# Side-chain choices in a minibinder for beta-hydroxyacyl-ACP dehydratase

The target is beta-hydroxyacyl-ACP dehydratase from Pseudomonadota, an enzyme of fatty acid synthesis.

Target sequence: MTDRQTAPLTIASDHPAFAGHFPGSPIVPGVVLLDEALHVIGQRIGADLSACRIGSMKFLSPVRPGEPVRVCYDAADNGTIRFDILSGERKVASGSVRADDGA

The site combines an exposed strand (target G55 to F59), a nonpolar helical patch (target G30, V31 and L34) and loops carrying target H21, F22, I27 and L60 to P62.

Starting binder, 94 residues: PSMEEKLREISKDYGIEVEMEPGIMEVEDPENDGKRVTRRGITIKVKDEEKKKDYIKFLYFLADLIDETLLNNYTIEIEFLRGFIRVKVYPKNQ

Structure prediction before any mutation:
């Protein structure tokens, strides 16, 4: 049986990092999704992932403002955490991050 | 404008030097992690030097690449490799 952890993501519609380029865009910026996902995972595992190394990212489907999304992630394997970002059953993004900066 | 032209315009708008080549590429199967498949698309390479010059600008550049790709029904993969970032952009319905 899988032990994947799941947590909802909260996306601020007025996120300051993207104010200058996204007027009129009907989608949540992909980097905002990533940033929130890493923040949420970090809170759950007791680590600060804001300075972590990202191995890879895939973005598959846009997310509309107000669309509920969640992150699903695996327990760290050799210092690496795999995660998916989903809306309902639709995978919208996935990636990997190193949680261990010593190995 | 073509997807390649749209992506090239983004790199110009940010003043980030890229190597951009259309062609055949290997990507991870979106539905089967770890399995690689062949797609026709655009490969973009950015040296780490461009990222280090202005990290905040580089993040905005990536954000625009991602959003342009998704708004046009393409898929984007970003790999952080030794010395450079490799970005692969390809149509979802290929």
């Amino acid at each position: 049986m899988t032990d994947r952890q799941t947590a909802p993501l909260t996306i601020a519609s007025d996120h300051p990092a993207f104010a200058g380029h996204f007027p009129g865009s009907p989608i949540v910026p992909g980097v905002v999704l990533l940033d929130e996902a890493l923040h949420v995972i970090g809170q759950r595992i007791g680590a600060d992932l804001s300075a972590c190394r990202i191995g890879s990212m895939k973005f598959l489907s846009p997310v509309r403002p107000g669309e509920p999304v969640r992150v699903c992630y695996d327990a760290a394997d050799n210092g690496t955490i795999r995660f998916d970002i989903l809306s309902g059953e639709r995978k919208v993004a996935s990636g990997s991050v190193r949680a261990d900066d010593g190995a | 404008p073509s997807m390649e032209e749209k992506l090239r315009e983004i790199s110009k708008d940010y003043g980030i030097e890229v190597e951009m080549e259309p062609g055949i590429m290997e990507v991870e199967d979106p539905e089967n992690d770890g399995k690689r498949v062949t797609r026709r698309g655009i490969t973009i390479k950015v040296k780490d030097e461009e990222k280090k010059k202005d990290y905040i600008k580089f993040l905005y550049f990536l954000a625009d690449l991602i959003d342009e790709t998704l708004l046009n029904n393409y898929t984007i993969e970003i790999e952080f490799l030794r010395g450079f970032i490799r970005v692969k952009v390809y149509p979802k319905n290929q």

The binder pairs its third strand with the target strand and lays its third helix alongside. No measured binding data enter this account: every structure and outcome is predicted. Each round makes replacements in the baseline, the best design so far. Residues belong to the binder unless marked as the target's.

## Round 1: D33W/D67A

What follows from replacing a loop aspartate with tryptophan and a helix aspartate with alanine?

Prediction: The modelled interaction is about unchanged, and the baseline stays. W33 trades a salt bridge with target R82 for packing against it. A67 still touches target F22 and I27 but cannot hydrogen-bond to the backbone of target G30. New contacts elsewhere, including a hydrogen bond from Y90 to target K58, may compensate.

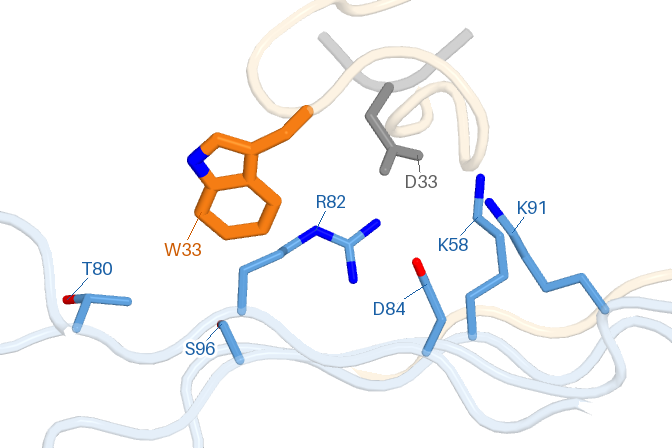
D33W near target R82, D84 and K91, with the old side chain gray, the new one orange and target residues blue. Only one of the repeated predictions is pictured each time, with dashes for its possible hydrogen bonds; some don't hold up in repeat predictions, and the text doesn't count them.

## Round 2: I76S/E77R

How does the third strand respond to serine and arginine?

Prediction: The variant underperforms badly in silico, with no reliable placement on the target. Baseline I76 and E77 lie against target F59 and K58, respectively. Serine probably sacrifices nonpolar packing, while arginine would bring like charges together.

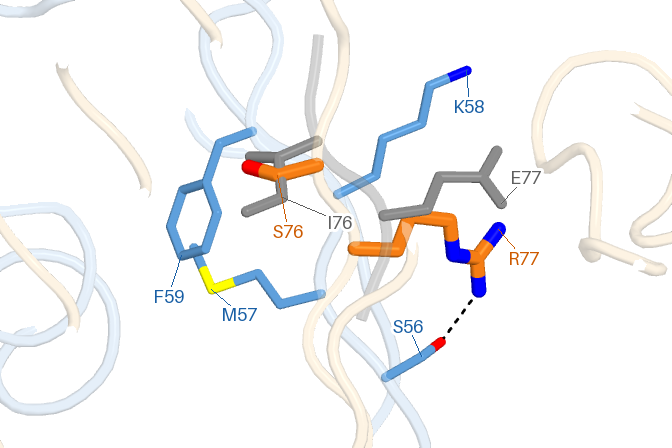
I76S/E77R beside target S56 to F59.

## Round 3: D33L/F80V

What do leucine in the loop and valine in the third strand change?

Prediction: The modelled interaction gets weaker. L33 loses the salt bridge to target R82. V80 keeps target I54 but gives up target M57 and the backbone hydrogen bond to target G55. Since round 1 tolerates losing that salt bridge, the smaller side chain at 80 is the likelier cause.

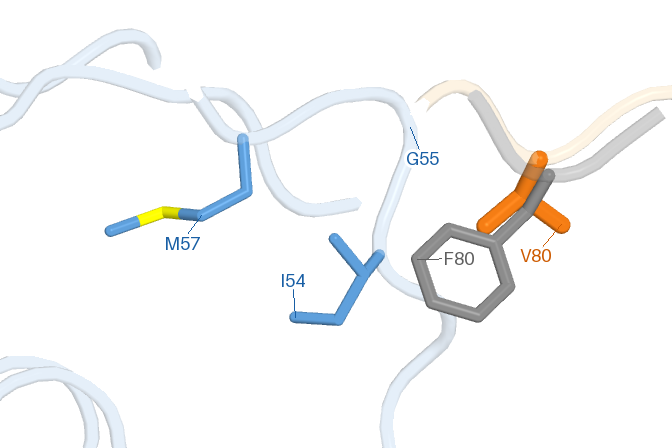
F80V with target I54, G55 and M57.

## Round 4: D29T/E77D

Does it matter if the first strand takes a threonine and the third a shorter acid?

Prediction: This pair outperforms the baseline in silico and is carried forward. D29 only grazes target K58, and T29 has no lasting contact. D77 keeps the packing of E77 against that lysine and adds a salt bridge, while E28 loses its own. Y90 gains a hydrogen bond to the same lysine. The shorter acid may position its charge better, though neither replacement is tested alone.

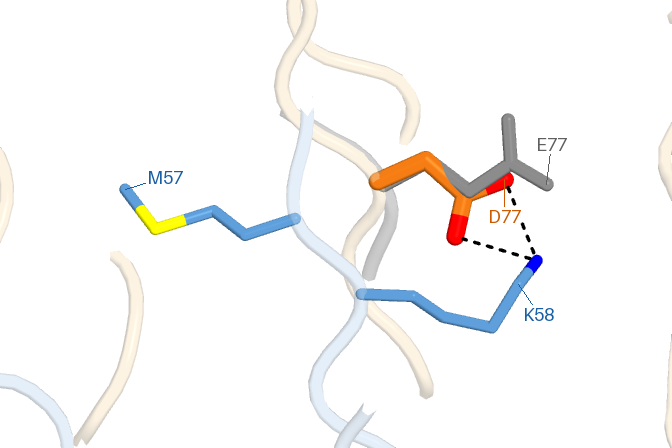
E77D beside target M57 and K58.

## Round 5: D77N/I78Y

What happens with an amide and an aromatic ring in the third strand?

Prediction: The modelled interaction gets much weaker, and the binding geometry is uncertain. Asparagine lacks the charge that D77 offers target K58. Tyrosine may be too bulky where I78 meets target M57 through both backbone and side chain.

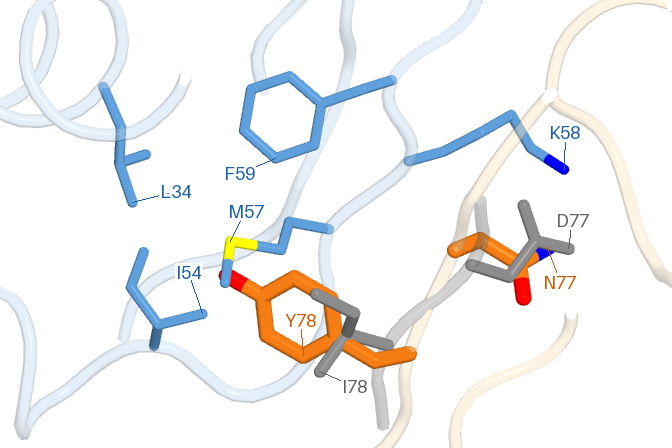
D77N/I78Y overlaid on the baseline pose, near target M57, K58 and F59.

## Round 6: D77Q/E79S

Suppose two acids of the third strand become neutral: what results?

Prediction: The design underperforms by a wide margin in silico and finds no dependable pose. E79 only brushes target G55 and S56, so losing the D77 salt bridge to target K58 seems the more plausible cost.

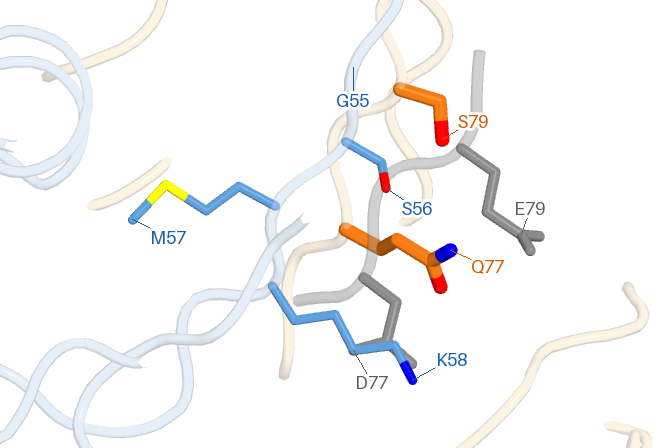
D77Q/E79S along target G55 to K58.

## Round 7: D64E/L70S

How does the third helix fare with a longer acid and a serine?

Prediction: A far weaker modelled interaction results, without a clear docking position. D64 has only a glancing contact with target H21, whereas L70 nestles against target F59 to P62. Small, polar serine probably cannot fill that space.

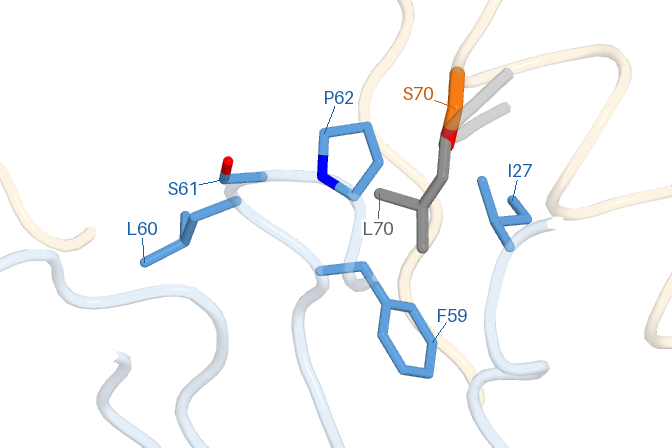
L70S among target I27 and F59 to P62.

## Round 8: V37K/K51L

What comes of adding a lysine to the second strand and removing one from the second helix?

Prediction: Performance in silico is about level, so neither replacement is kept. Neither position holds a steady contact with the target before or after, which may explain the indifference.

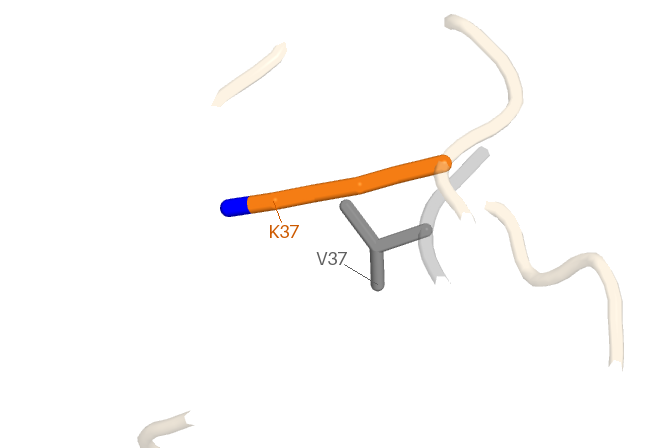
V37K, with no target residue close enough to draw.

## Round 9: L71I/F80I

Can isoleucine serve in both the third helix and the third strand?

Prediction: The variant underperforms heavily in silico, and its placement is unresolved. Baseline L71 touches target F22 and I27, while F80 covers target I54 and M57. Both positions stay nonpolar, suggesting that shape matters: isoleucine branches near the backbone and lacks the reach of phenylalanine.

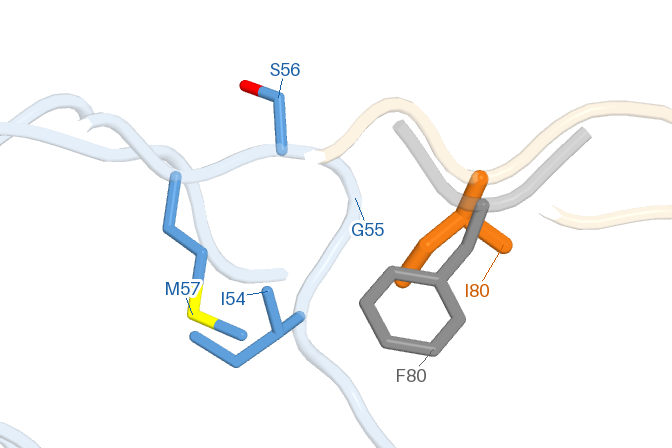
F80I overlaid on the baseline pose, beside target I54 to M57.

## Round 10: L71V/I76E

What about valine in that helix and glutamate in that strand?

Prediction: The modelled interaction weakens sharply, leaving no trustworthy complex. Valine shortens the side chain that reaches target F22 and I27. Glutamate would put a charge against target F59, probably a costly substitute for isoleucine.

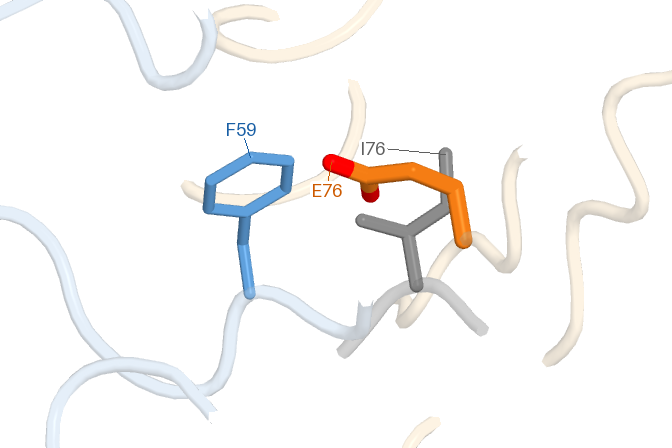
I76E next to target F59.

## Round 11: L71Q/I76S

How do uncharged polar residues do at the same positions?

Prediction: They greatly underperform the baseline in silico, with no settled pose. Charge therefore seems not to be the whole problem. Target F22, I27 and F59 probably favor nonpolar partners, though the two replacements cannot be judged separately.

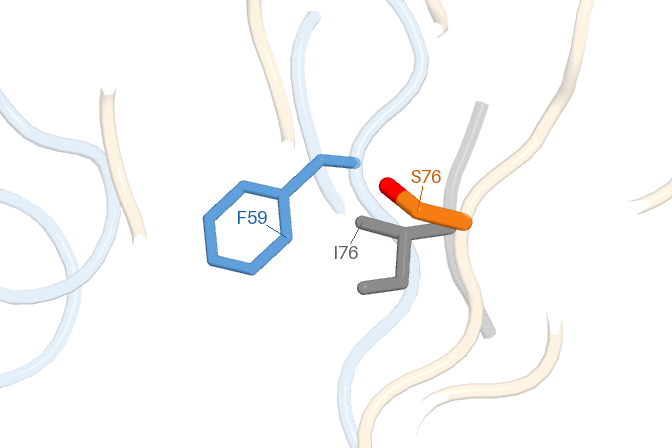
I76S next to target F59.

## Round 12: A63S/D64R

What is the effect of serine and arginine side by side in the third helix?

Prediction: The modelled interaction holds roughly steady, and the baseline is retained. S63 meets target V31 as alanine does, presumably because it is still small. R64 rests against target F22, where D64 only skims target H21. However, D67 and L71 lose that phenylalanine, perhaps cancelling the gain.

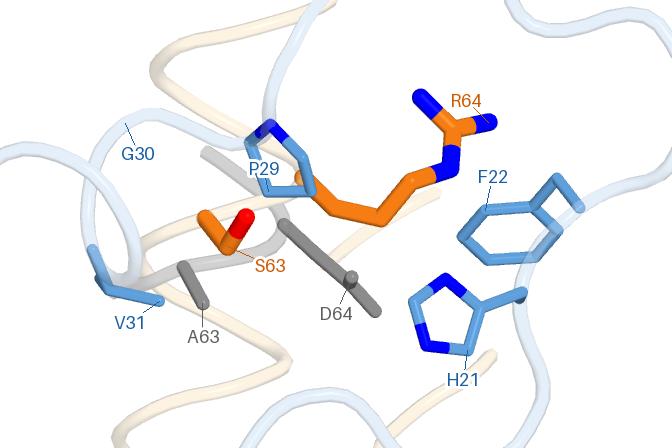
A63S/D64R near target H21, F22 and V31.

## Round 13: L70W/K92S

How do tryptophan in the third helix and serine near the C-terminus compare?

Prediction: The modelled interaction gets far weaker. W70 hydrogen-bonds to the backbone of target F59 and keeps most of leucine's contacts, but both it and T75 lose target L60. Position 92 is marginal before and after, so the large ring may be disturbing the fit.

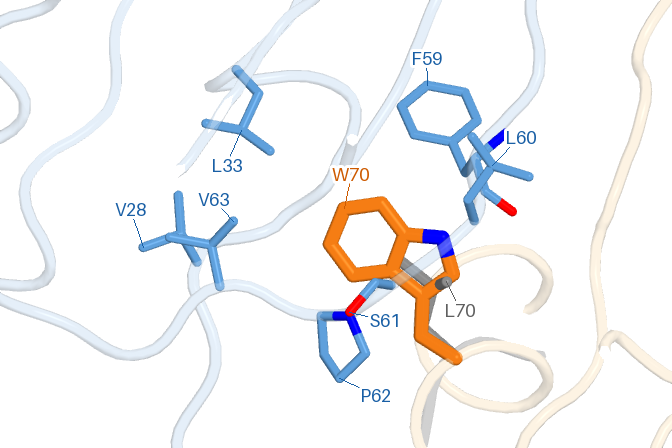
L70W against target F59 to V63.

## Round 14: D77A/Y90Q

What follows from alanine in the third strand and glutamine in the fourth?

Prediction: In silico, the pair underperforms severely. Target K58 loses its salt bridge with D77 and its hydrogen bonds with Y90 and E28. Y60 gains contacts with target A17 and A19, but these apparently cannot replace the network around the lysine.

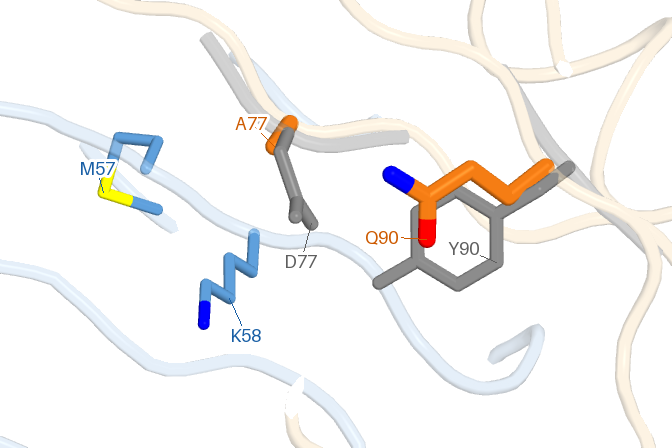
D77A/Y90Q near target M57 and K58.

## Round 15: L71S/I78N

What if a helix leucine and a strand isoleucine both turn polar?

Prediction: The modelled interaction is much weaker, and no convincing arrangement emerges. The likely cost is nonpolar contact, which L71 supplies to target F22 and I27, and I78 to target M57.

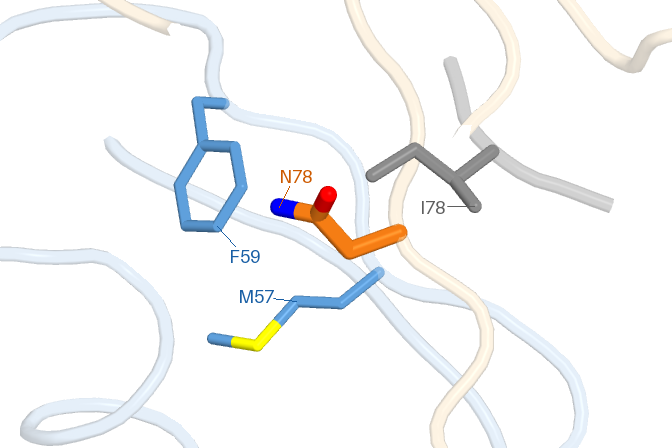
I78N with target M57 and F59.

## Round 16: L70A/E79H

How does the design take alanine in the third helix and histidine in the third strand?

Prediction: It underperforms markedly in silico and cannot be placed with confidence. E79 is peripheral, while alanine removes most of the side chain that meets target F59 to P62. With serine and tryptophan also appearing in poor variants, position 70 seems to need leucine's size.

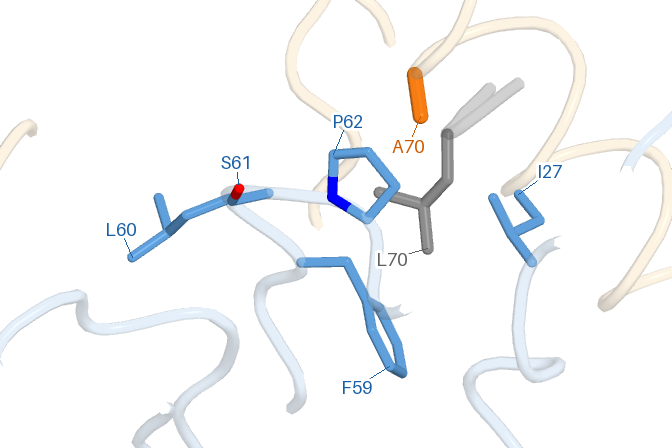
L70A among target I27 and F59 to P62.

## Round 17: P30Q/I66L

What happens when a loop proline becomes glutamine and a helix isoleucine becomes leucine?

Prediction: The modelled interaction weakens greatly, and the pose is undetermined. Baseline P30 touches target L60, and I66 touches target F59. A looser loop or altered branching could be responsible, but the contacts do not explain so large an effect.

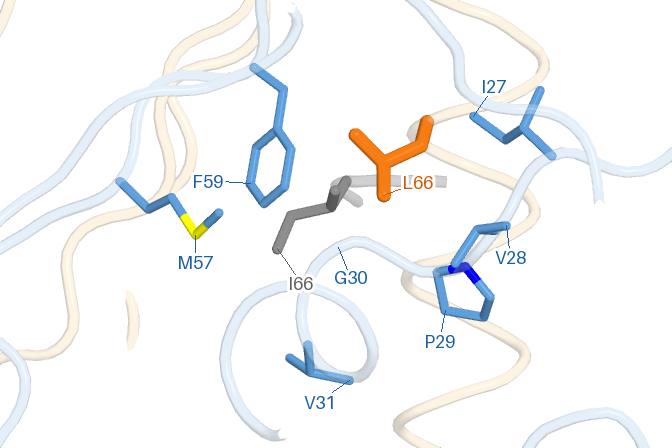
I66L near target I27 to V31, M57 and F59.

## Round 18: L59Y/R82E

What do tyrosine in the third helix and a charge reversal in a binder loop bring?

Prediction: The modelled interaction gets stronger, and both replacements join the baseline. L59 has no stable target contact, but Y59 reaches target V31 and hydrogen-bonds to target D35. Nearby, Y60 gains target H21 and F22. Binder position 82 makes no steady contact either way, so tyrosine's reach is the likelier explanation, though a longer-range charge effect is possible.

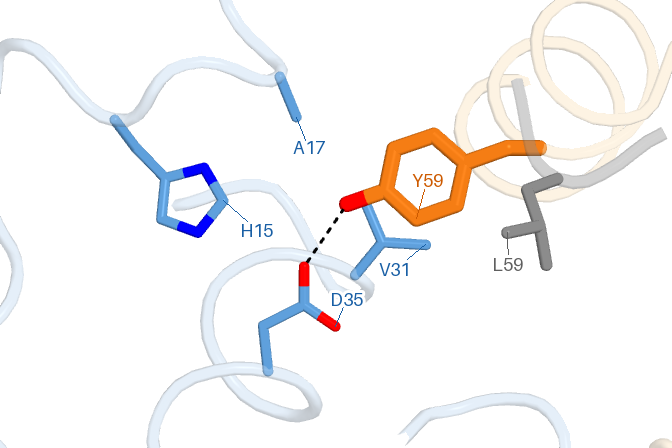
L59Y near target H15, A17, V31 and D35.

## Round 19: Y59W/T75I

How does a larger ring at 59 fare alongside isoleucine in the third strand?

Prediction: The variant outperforms the baseline in silico and takes its place. W59 gives up the hydrogen bond to target D35 but spreads across target V31, L34, I54 and M57. I75 keeps threonine's contact with target L60 and drops that with target K58. Broader nonpolar burial plausibly outweighs the lost bond, although either replacement may contribute.

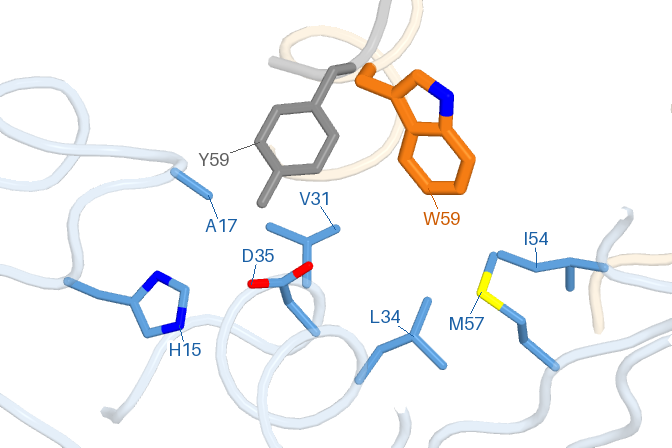
Y59W with target V31, L34, D35, I54 and M57.

## The resulting design: D29T/L59W/T75I/E77D/R82E

The round 19 design is the best overall and far outperforms the start in silico.

Final sequence: PSMEEKLREISKDYGIEVEMEPGIMEVETPENDGKRVTRRGITIKVKDEEKKKDYIKFWYFLADLIDETLLNNYIIDIEFLEGFIRVKVYPKNQ

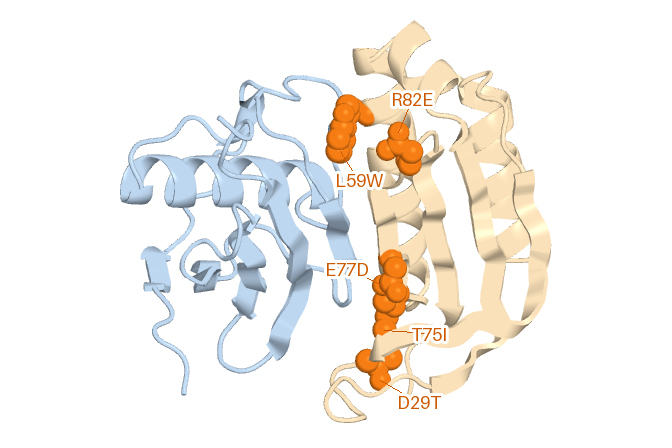
The whole final complex, with the target pale blue, the binder pale orange and side chains that differ from the start as orange spheres.

## What this target wants from a binder

The predictions favor a strand whose backbone pairs with target F59, M57 and G55 through I76, I78 and F80, each also contributing a nonpolar side chain. They favor a short acid at 77 and tyrosine at 90 to engage target K58.

On the helix, they favor a large aromatic at 59 for the patch around target V31, and leucines at 70 and 71 against the target loops. A small residue at 63 and isoleucine at 66 complete this face. D67 hydrogen-bonds to the target backbone, although a variant with alanine there is tolerated, as are changes at 37 and 51.

The predictions disfavor polar residues at 70, 71, 76 and 78, a much smaller or larger residue at 70, a smaller one at 80, and loss of the negative charge at 77. Even conservative changes in branching at 66 and 71 deserve caution. Because the replacements come in pairs, each single-position preference remains an inference.